The starting design is a 114-residue nanobody that sits against helices and a loop of a Deinococcus metallophosphoesterase family protein. Every structure and binding outcome described here is computed rather than measured.

Target sequence: MRVAVISDVHGNAFALEAVLRDIRAAAPDLTVNLGDQVEGSADPARALSMQAELARGGALEVRGNNEEKLWPGGRRSPLSLSYGAWLTANTDPALLARVAALPLTARAGELLAFHGTPDRAWDSLL

Starting design: QVQLVETGGGLVQPGGSLRLSCTASGFTSNNYLMTWYRQAPGKQRELVAVIVSSTGVSNYTDSVRGRFTISRDNTKNMVYLQMNSLKPEDTAVYYCNVLFYNSWGQGTQVTVSS

A model of the two together, with the target as the first chain:
Amino acid sequence: MRVAVISDVHGNAFALEAVLRDIRAAAPDLTVNLGDQVEGSADPARALSMQAELARGGALEVRGNNEEKLWPGGRRSPLSLSYGAWLTANTDPALLARVAALPLTARAGELLAFHGTPDRAWDSLL
Amino acid sequence: QVQLVETGGGLVQPGGSLRLSCTASGFTSNNYLMTWYRQAPGKQRELVAVIVSSTGVSNYTDSVRGRFTISRDNTKNMVYLQMNSLKPEDTAVYYCNVLFYNSWGQGTQVTVSS
């Protein structure tokens, strides 16, 4: 089983476009997105749309700490509130609704996917 | 000023149903995401469901998908959570909110027990 892993796209649709070309050429059996799909300015709406298409094609997804910043009372600063308002105004809200509900972990057979640790997206390995 | 008021909680037997209501006032935009969260004793608060206020597009966490339905009535500034096929694991305080908002209401207790 060959698995392609992507992570920390952070709204960079340009980098993601190149990565998806490479994944298509490699023809993996499964693609896994480890999260942090949001919180970048390069083209977050397009990046979210492309990752939604990848999930429709069977990719596993988990949330990262930046997805948890979408939640009320999440770990954030006053600047994060301004970014949230901007993001909602400039991104299809349905794409935000999709990533807001991502699971903490996902499984395929014996493979367990997570961001940070299996228990917390904010945990650091350092 | 945003106000969030949750109602409709109670005690129900496994397999039963409840409908939660949320009054969400003080928002000045029609294009925001309404949410339901829950917190069980000793656990972190978790998202349950989200709905786009303007379009009605919704999403759910896997543990409630197919059992819970989020809906809204924009004319009344109301958000609802219809909870069917309730399980003991659904026992929690339920909160409504808006994505990116940084304050909470008091919540409403749901207890699923025989």

Residues are numbered sequentially along each chain, not by an antibody scheme. The binder's CDR1 and CDR2 loops lie along the target's helical stretch from P93 to A101, while CDR3 reaches target L70, L81 and G84. Framework residues Y37, L47 and W104 gather around target W71 and P72. Each trial alters the working design, the best found so far.

## Trial 1: F100M

In CDR3, F100 rests against target L70 and G84, and its backbone hydrogen-bonds to that of L70. Is the F100M variant predicted to bind more strongly than the working design?

No, more weakly. Methionine touches both residues but loses the hydrogen bond, which may account for the drop in this setting.

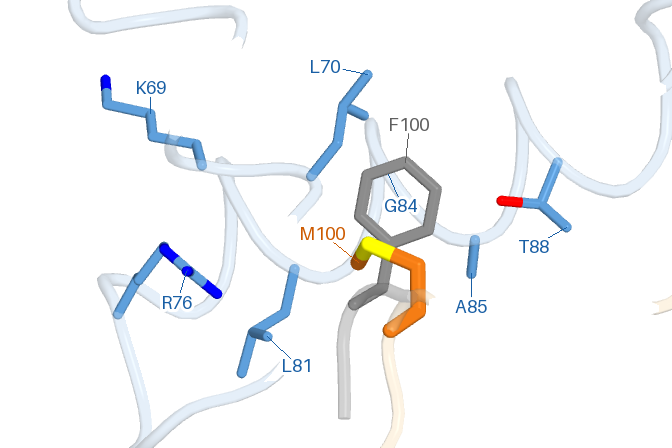
F100M near target L70, G84 and T88, with the old side chain gray, the new one orange and target residues blue. In every panel, a dashed line is a polar contact in that particular model; the text follows the consensus of the predictions, so the two can differ.

## Trial 2: V98L and F100I

CDR3's V98 grazes target P72, while F100 meets target L70 and G84. How do V98L and F100I affect the computed favourability of binding?

It falls sharply, and no reliable pose emerges. A bulkier leucine or an isoleucine branching near the backbone could distort CDR3, but their effects cannot be separated.

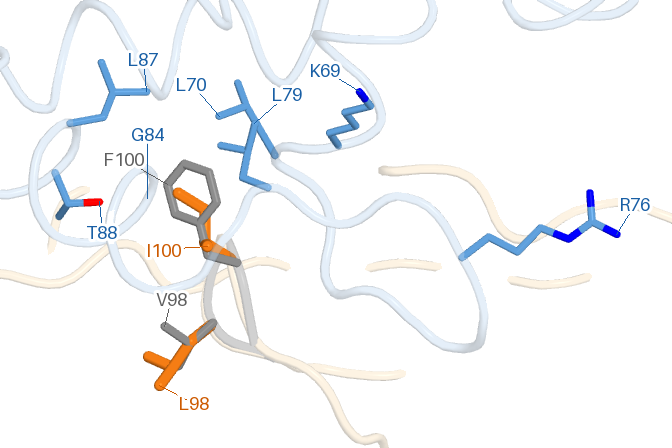
V98L and F100I with target L70, R76, G84 and L87.

## Trial 3: N59R and L99R

CDR2's N59 hydrogen-bonds to the backbone of target A97 and touches target A101, while CDR3's L99 lies against target L70. Should N59R with L99R be expected to bind worse than the working design?

Yes, far worse, with no dependable placement. Long, charged side chains probably suit these largely nonpolar spots poorly, though either substitution could be responsible.

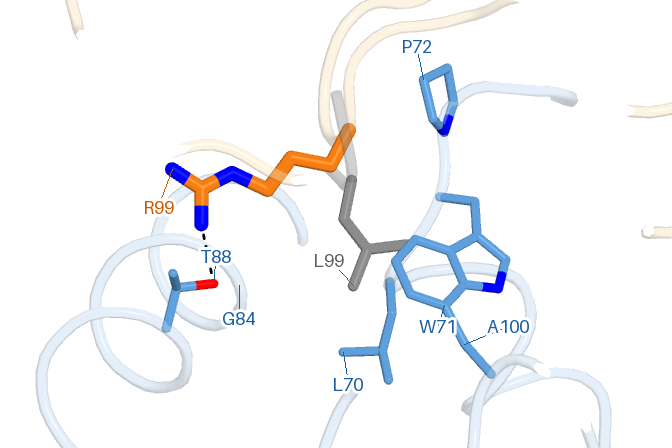
L99R with target L70, W71 and A100.

## Trial 4: L33T

In CDR1, L33 nestles against target P93, L96 and A97. How does L33T rate as a change to predicted binding?

Very harmful, most likely, and the pose becomes uncertain. Threonine is shorter and more polar, so it probably cannot cover this hydrophobic patch as leucine does.

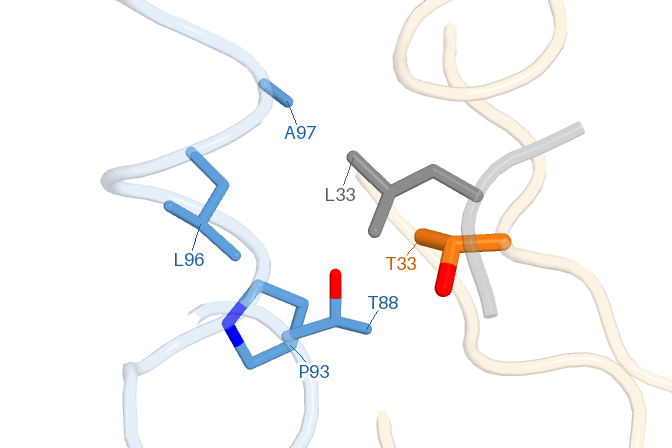
L33T with target P93, L96 and A97.

## Trial 5: V52A

CDR2's V52 leans on target P93. Does V52A favour or disfavour modelled complex formation?

Neither, and the working design stays. Alanine still reaches P93, and binder N59 gains packing against target A97. Valine's extra bulk seems dispensable.

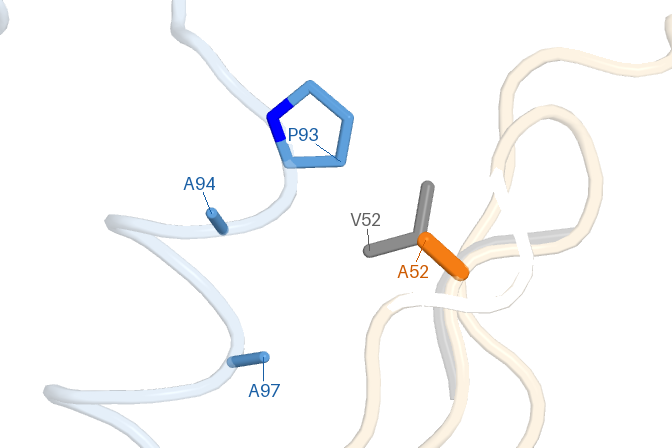
V52A with target P93, A94 and A97.

## Trial 6: N31H and N102S

CDR1's N31 has no lasting target contact, whereas CDR3's N102 rests on target L81. Could N31H with N102S give a tighter predicted hold?

No, a looser one. Histidine finds no steady partner, and serine leaves L81 and only brushes target G73. That lost packing is a plausible cause, although N31H may contribute.

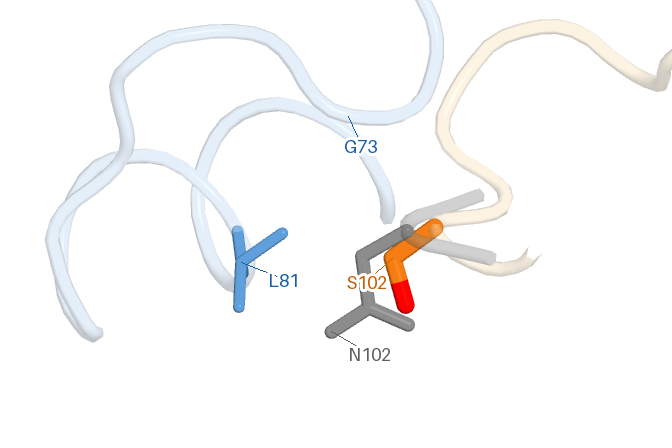
N102S with target G73 and L81.

## Trial 7: L99I and F100L

Binder L99 and F100 both press on target L70, and F100 also meets target G84. Is the variant with L99I and F100L a stronger predicted binder than the working design?

No, a weaker one, without a settled pose. Both replacements are hydrophobic, which suggests that shape also matters at one or both positions.

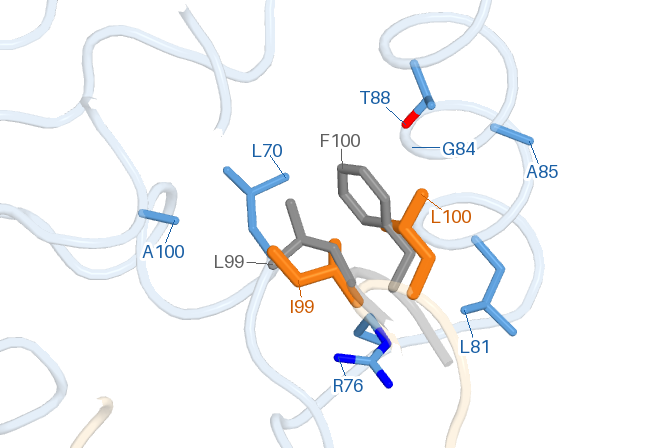
L99I and F100L with target L70, G84 and A100.

## Trial 8: L99Q

Binder L99 makes a leucine-to-leucine contact with target L70. What does L99Q do to the computed favourability of binding?

It drops steeply, and the binder cannot be placed reliably. A polar amide is probably costly to bury against L70, so this position appears to need a nonpolar side chain.

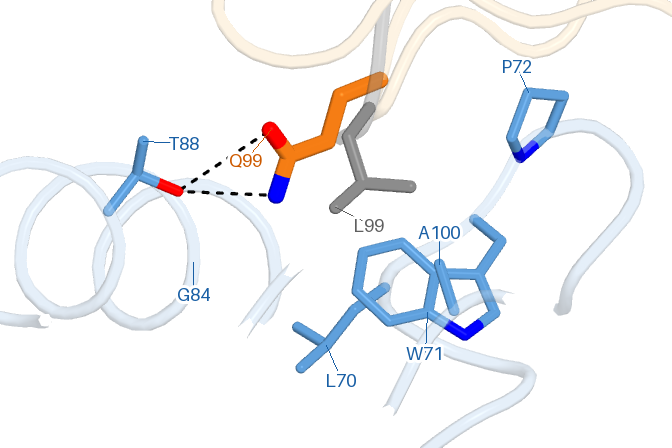
L99Q with target L70, W71 and A100.

## Trial 9: N31D and S58T

Neither N31 in CDR1 nor S58 in CDR2 touches the target consistently. Should N31D with S58T be expected to weaken binding?

Yes, the variant does worse than the working design. Aspartate skims target P93, and threonine makes no steady contact. These contacts do not explain the decline.

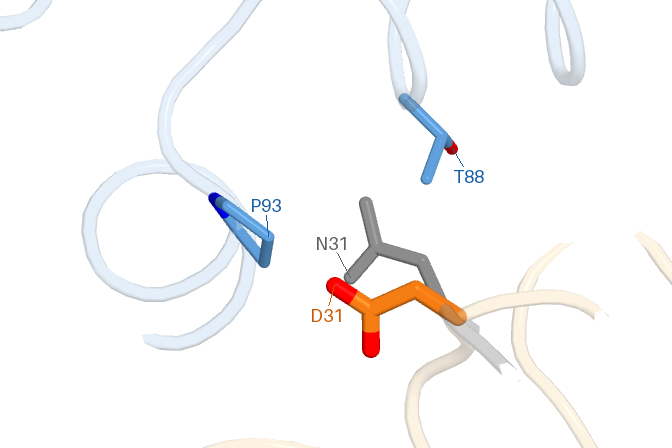
N31D with target T88 and P93.

## Trial 10: N31F

Binder N31 has no regular partner on the target. How does N31F rate for predicted binding?

Most likely very harmful, with no trustworthy pose. The ring might crowd the interface edge or alter CDR1's shape, but there are no contacts to confirm either idea.

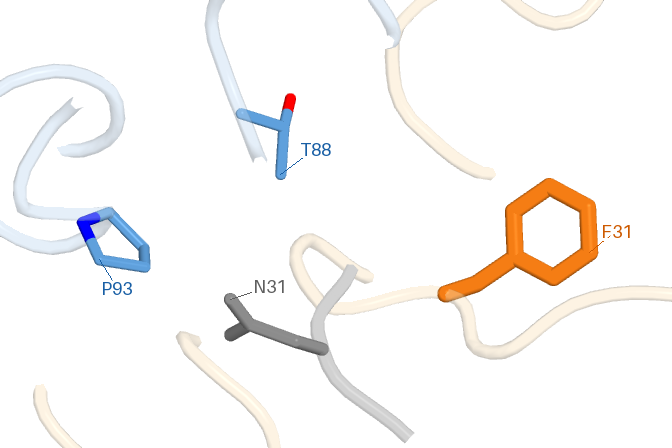
N31F, laid onto the earlier design's pose, with target T88 and P93.

## Trial 11: N102H

Binder N102 lies against target L81. Is modelled complex formation favoured or disfavoured by N102H?

Neither, so asparagine stays. Histidine keeps L81 and adds packing and a backbone hydrogen bond with target R76. Added contacts need not bring a net gain, perhaps because polar groups must shed water to make them.

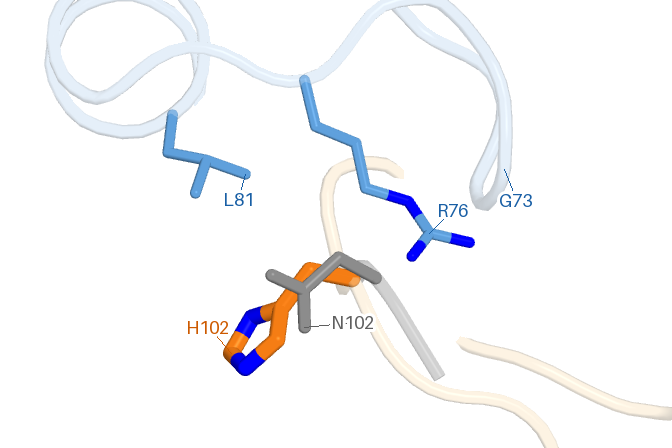
N102H with target G73, R76 and L81.

## Trial 12: L33Y

Binder L33 covers the patch formed by target P93, L96 and A97. Could L33Y tighten the predicted hold?

No, the hold is far looser and the pose unresolved. Tyrosine may be too large. Together with the threonine result, this suggests a site that suits a medium-sized nonpolar side chain.

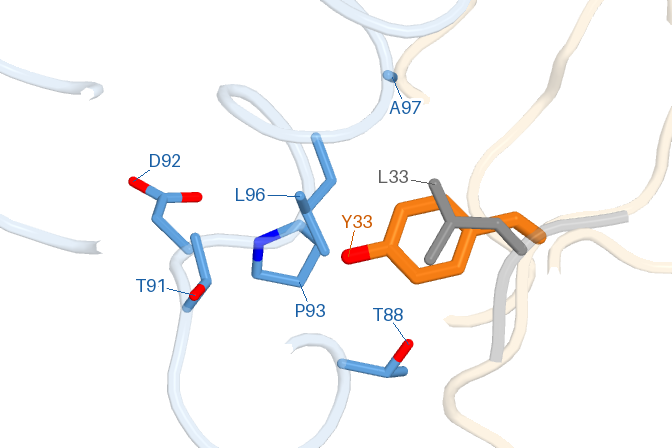
L33Y with target T88, P93, L96 and A97.

## Trial 13: N97S

At the base of CDR3, N97 sits against target P72. Is the N97S variant predicted to be a stronger binder than the working design?

Yes, stronger, and N97S is carried forward. Serine keeps the P72 contact, so the reason is not obvious. A smaller side chain may fit the proline ring more easily while burying less polar surface.

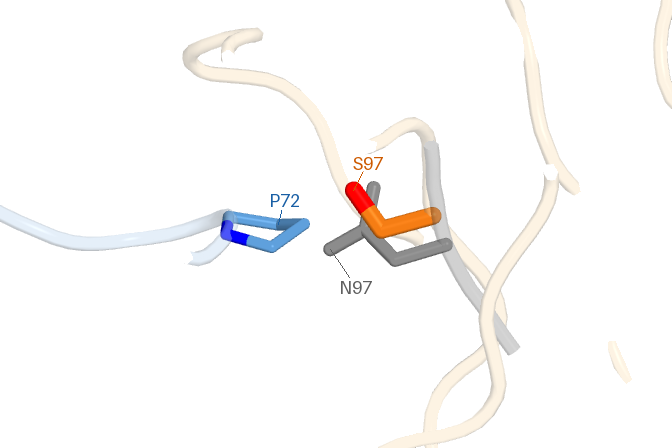
N97S with target P72.

## Trial 14: F100M

With S97 in the binder, F100 touches target L70, G84 and L96 and shares a backbone hydrogen bond with L70. How does F100M now affect the computed favourability of binding?

It is essentially unchanged, and phenylalanine stays. Methionine keeps L70, G84 and the hydrogen bond but loses L96, while binder N102 comes away from target L81. Retaining the bond may be why the earlier penalty disappears.

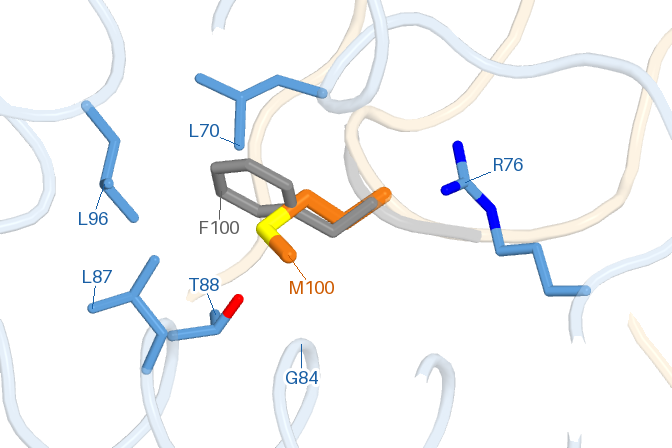
F100M with target L70, G84 and L96.

## Trial 15: S97A and Y101R

In CDR3, S97 rests on target P72, and Y101 only grazes target P72, R76 and L81. Should S97A with Y101R be expected to bind worse than the working design?

No, better, and both are carried forward. Alanine stays on P72, while arginine skims R76 and L81. Binder Y37 and R45 gain contact with target G73, and binder W104 with target G74. In exchange, binder Y37 leaves target W71, binder L99 leaves target A100, and binder F100 loses its hydrogen bond to target L70. The small alanine may let the framework settle against the target loop, but neither substitution can be credited alone.

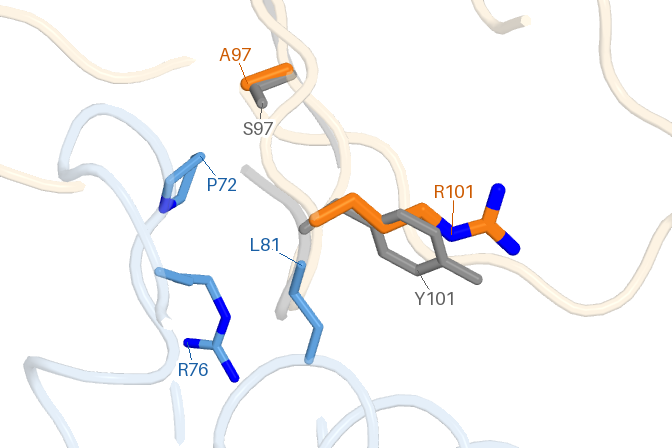
S97A and Y101R with target P72, R76 and L81.

## Trial 16: L33Q and L99M

Binder L33 now meets target L96 and A97, and binder L99 meets target L70. Do L33Q and L99M favour or disfavour modelled complex formation?

They strongly disfavour it, leaving no clear pose. A polar glutamine on the hydrophobic helix face would fit the other losses at position 33, though methionine may share the blame.

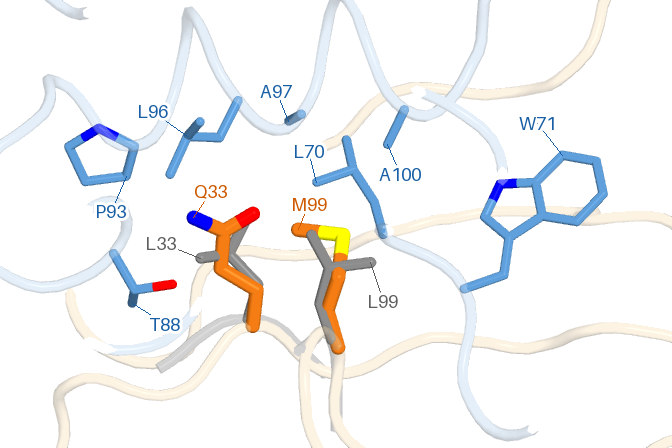
L33Q and L99M with target L70, P93, L96 and A97.

## Trial 17: F100M

In the binder carrying A97 and R101, F100 contacts target L70, G84 and L87 without its backbone hydrogen bond. Could F100M give a tighter predicted hold here?

Yes, tighter, and it joins the working design. Methionine keeps those contacts, restores the bond to L70, and adds packing and a backbone hydrogen bond with target R76. Binder L47 and L99 also reach target A100. The flexible side chain probably suits the interface as reshaped by the neighbouring substitutions.

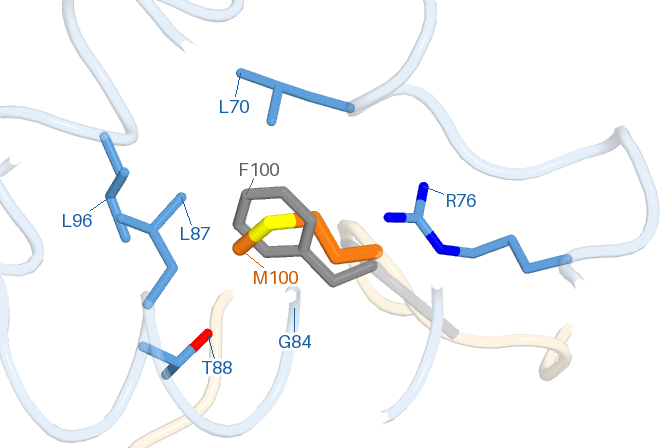
F100M with target L70, R76, G84 and L87.

## Trial 18: N59I and V98I

Binder N59 hydrogen-bonds to the backbone of target A97 and R98 and touches target A101, while binder V98 brushes target P72. Is the variant with N59I and V98I predicted to bind more strongly than the working design?

No, far more weakly. I59 lies against the same residues, but its side chain cannot hydrogen-bond. I98 still only brushes P72, and binder V57 loses target A94. The missing bonds are the likeliest cause, although N59I is not tested alone.

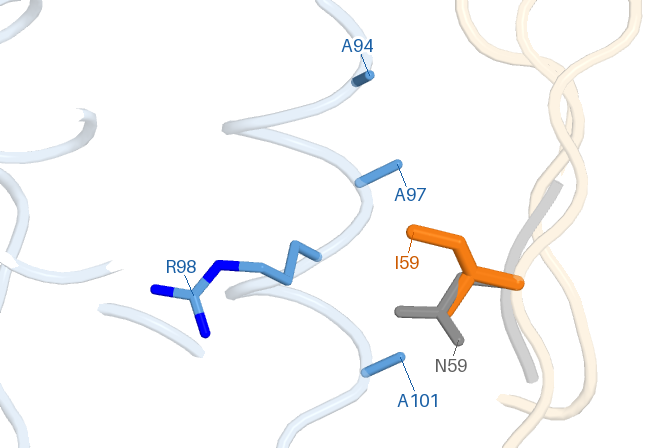
N59I with target A94, A97, R98 and A101.

## What the target wants

The best design overall comes from trial 17. It carries N97A, F100M and Y101R relative to the start, has a confidently modelled interface, and is predicted to bind far better.

Final design: QVQLVETGGGLVQPGGSLRLSCTASGFTSNNYLMTWYRQAPGKQRELVAVIVSSTGVSNYTDSVRGRFTISRDNTKNMVYLQMNSLKPEDTAVYYCAVLMRNSWGQGTQVTVSS

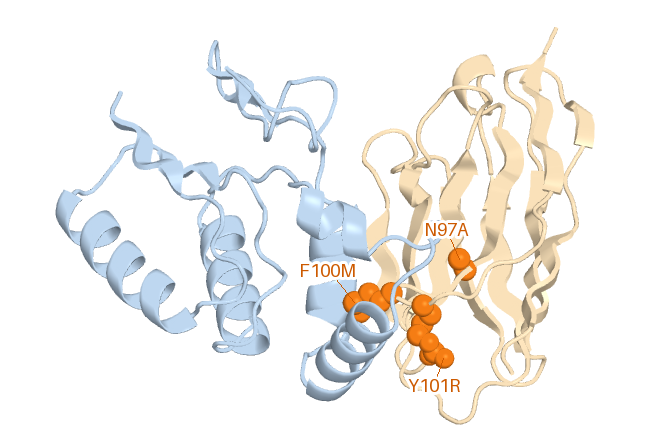
The whole final complex, with the target pale blue, the binder pale orange and side chains that differ from the start as orange spheres.

The predictions favour leucine at binder position 33, against target P93, L96 and A97, and at position 99, against target L70 and A100. They also favour keeping binder N59, whose amide bonds to the target helix backbone. Binder position 97 does best with a small side chain against target P72, while framework Y37, R45, L47 and W104 cover the target loop from W71 to G74.

At binder position 100, the preference is for a hydrophobic side chain against target L70 and G84, and the choice depends on its neighbours. Methionine is predicted to hurt at the start, make no difference with binder S97, and help with binder A97 and R101. Position 52 tolerates alanine, and position 102 accepts asparagine or histidine, both of which reach target L81.

The predictions argue against polar or bulky replacements at binder position 33, polar or charged ones at 99, and giving up the hydrogen bonds at 59. They also favour leaving binder N31 alone: it has no steady target contact, yet every variant that changes it fares worse.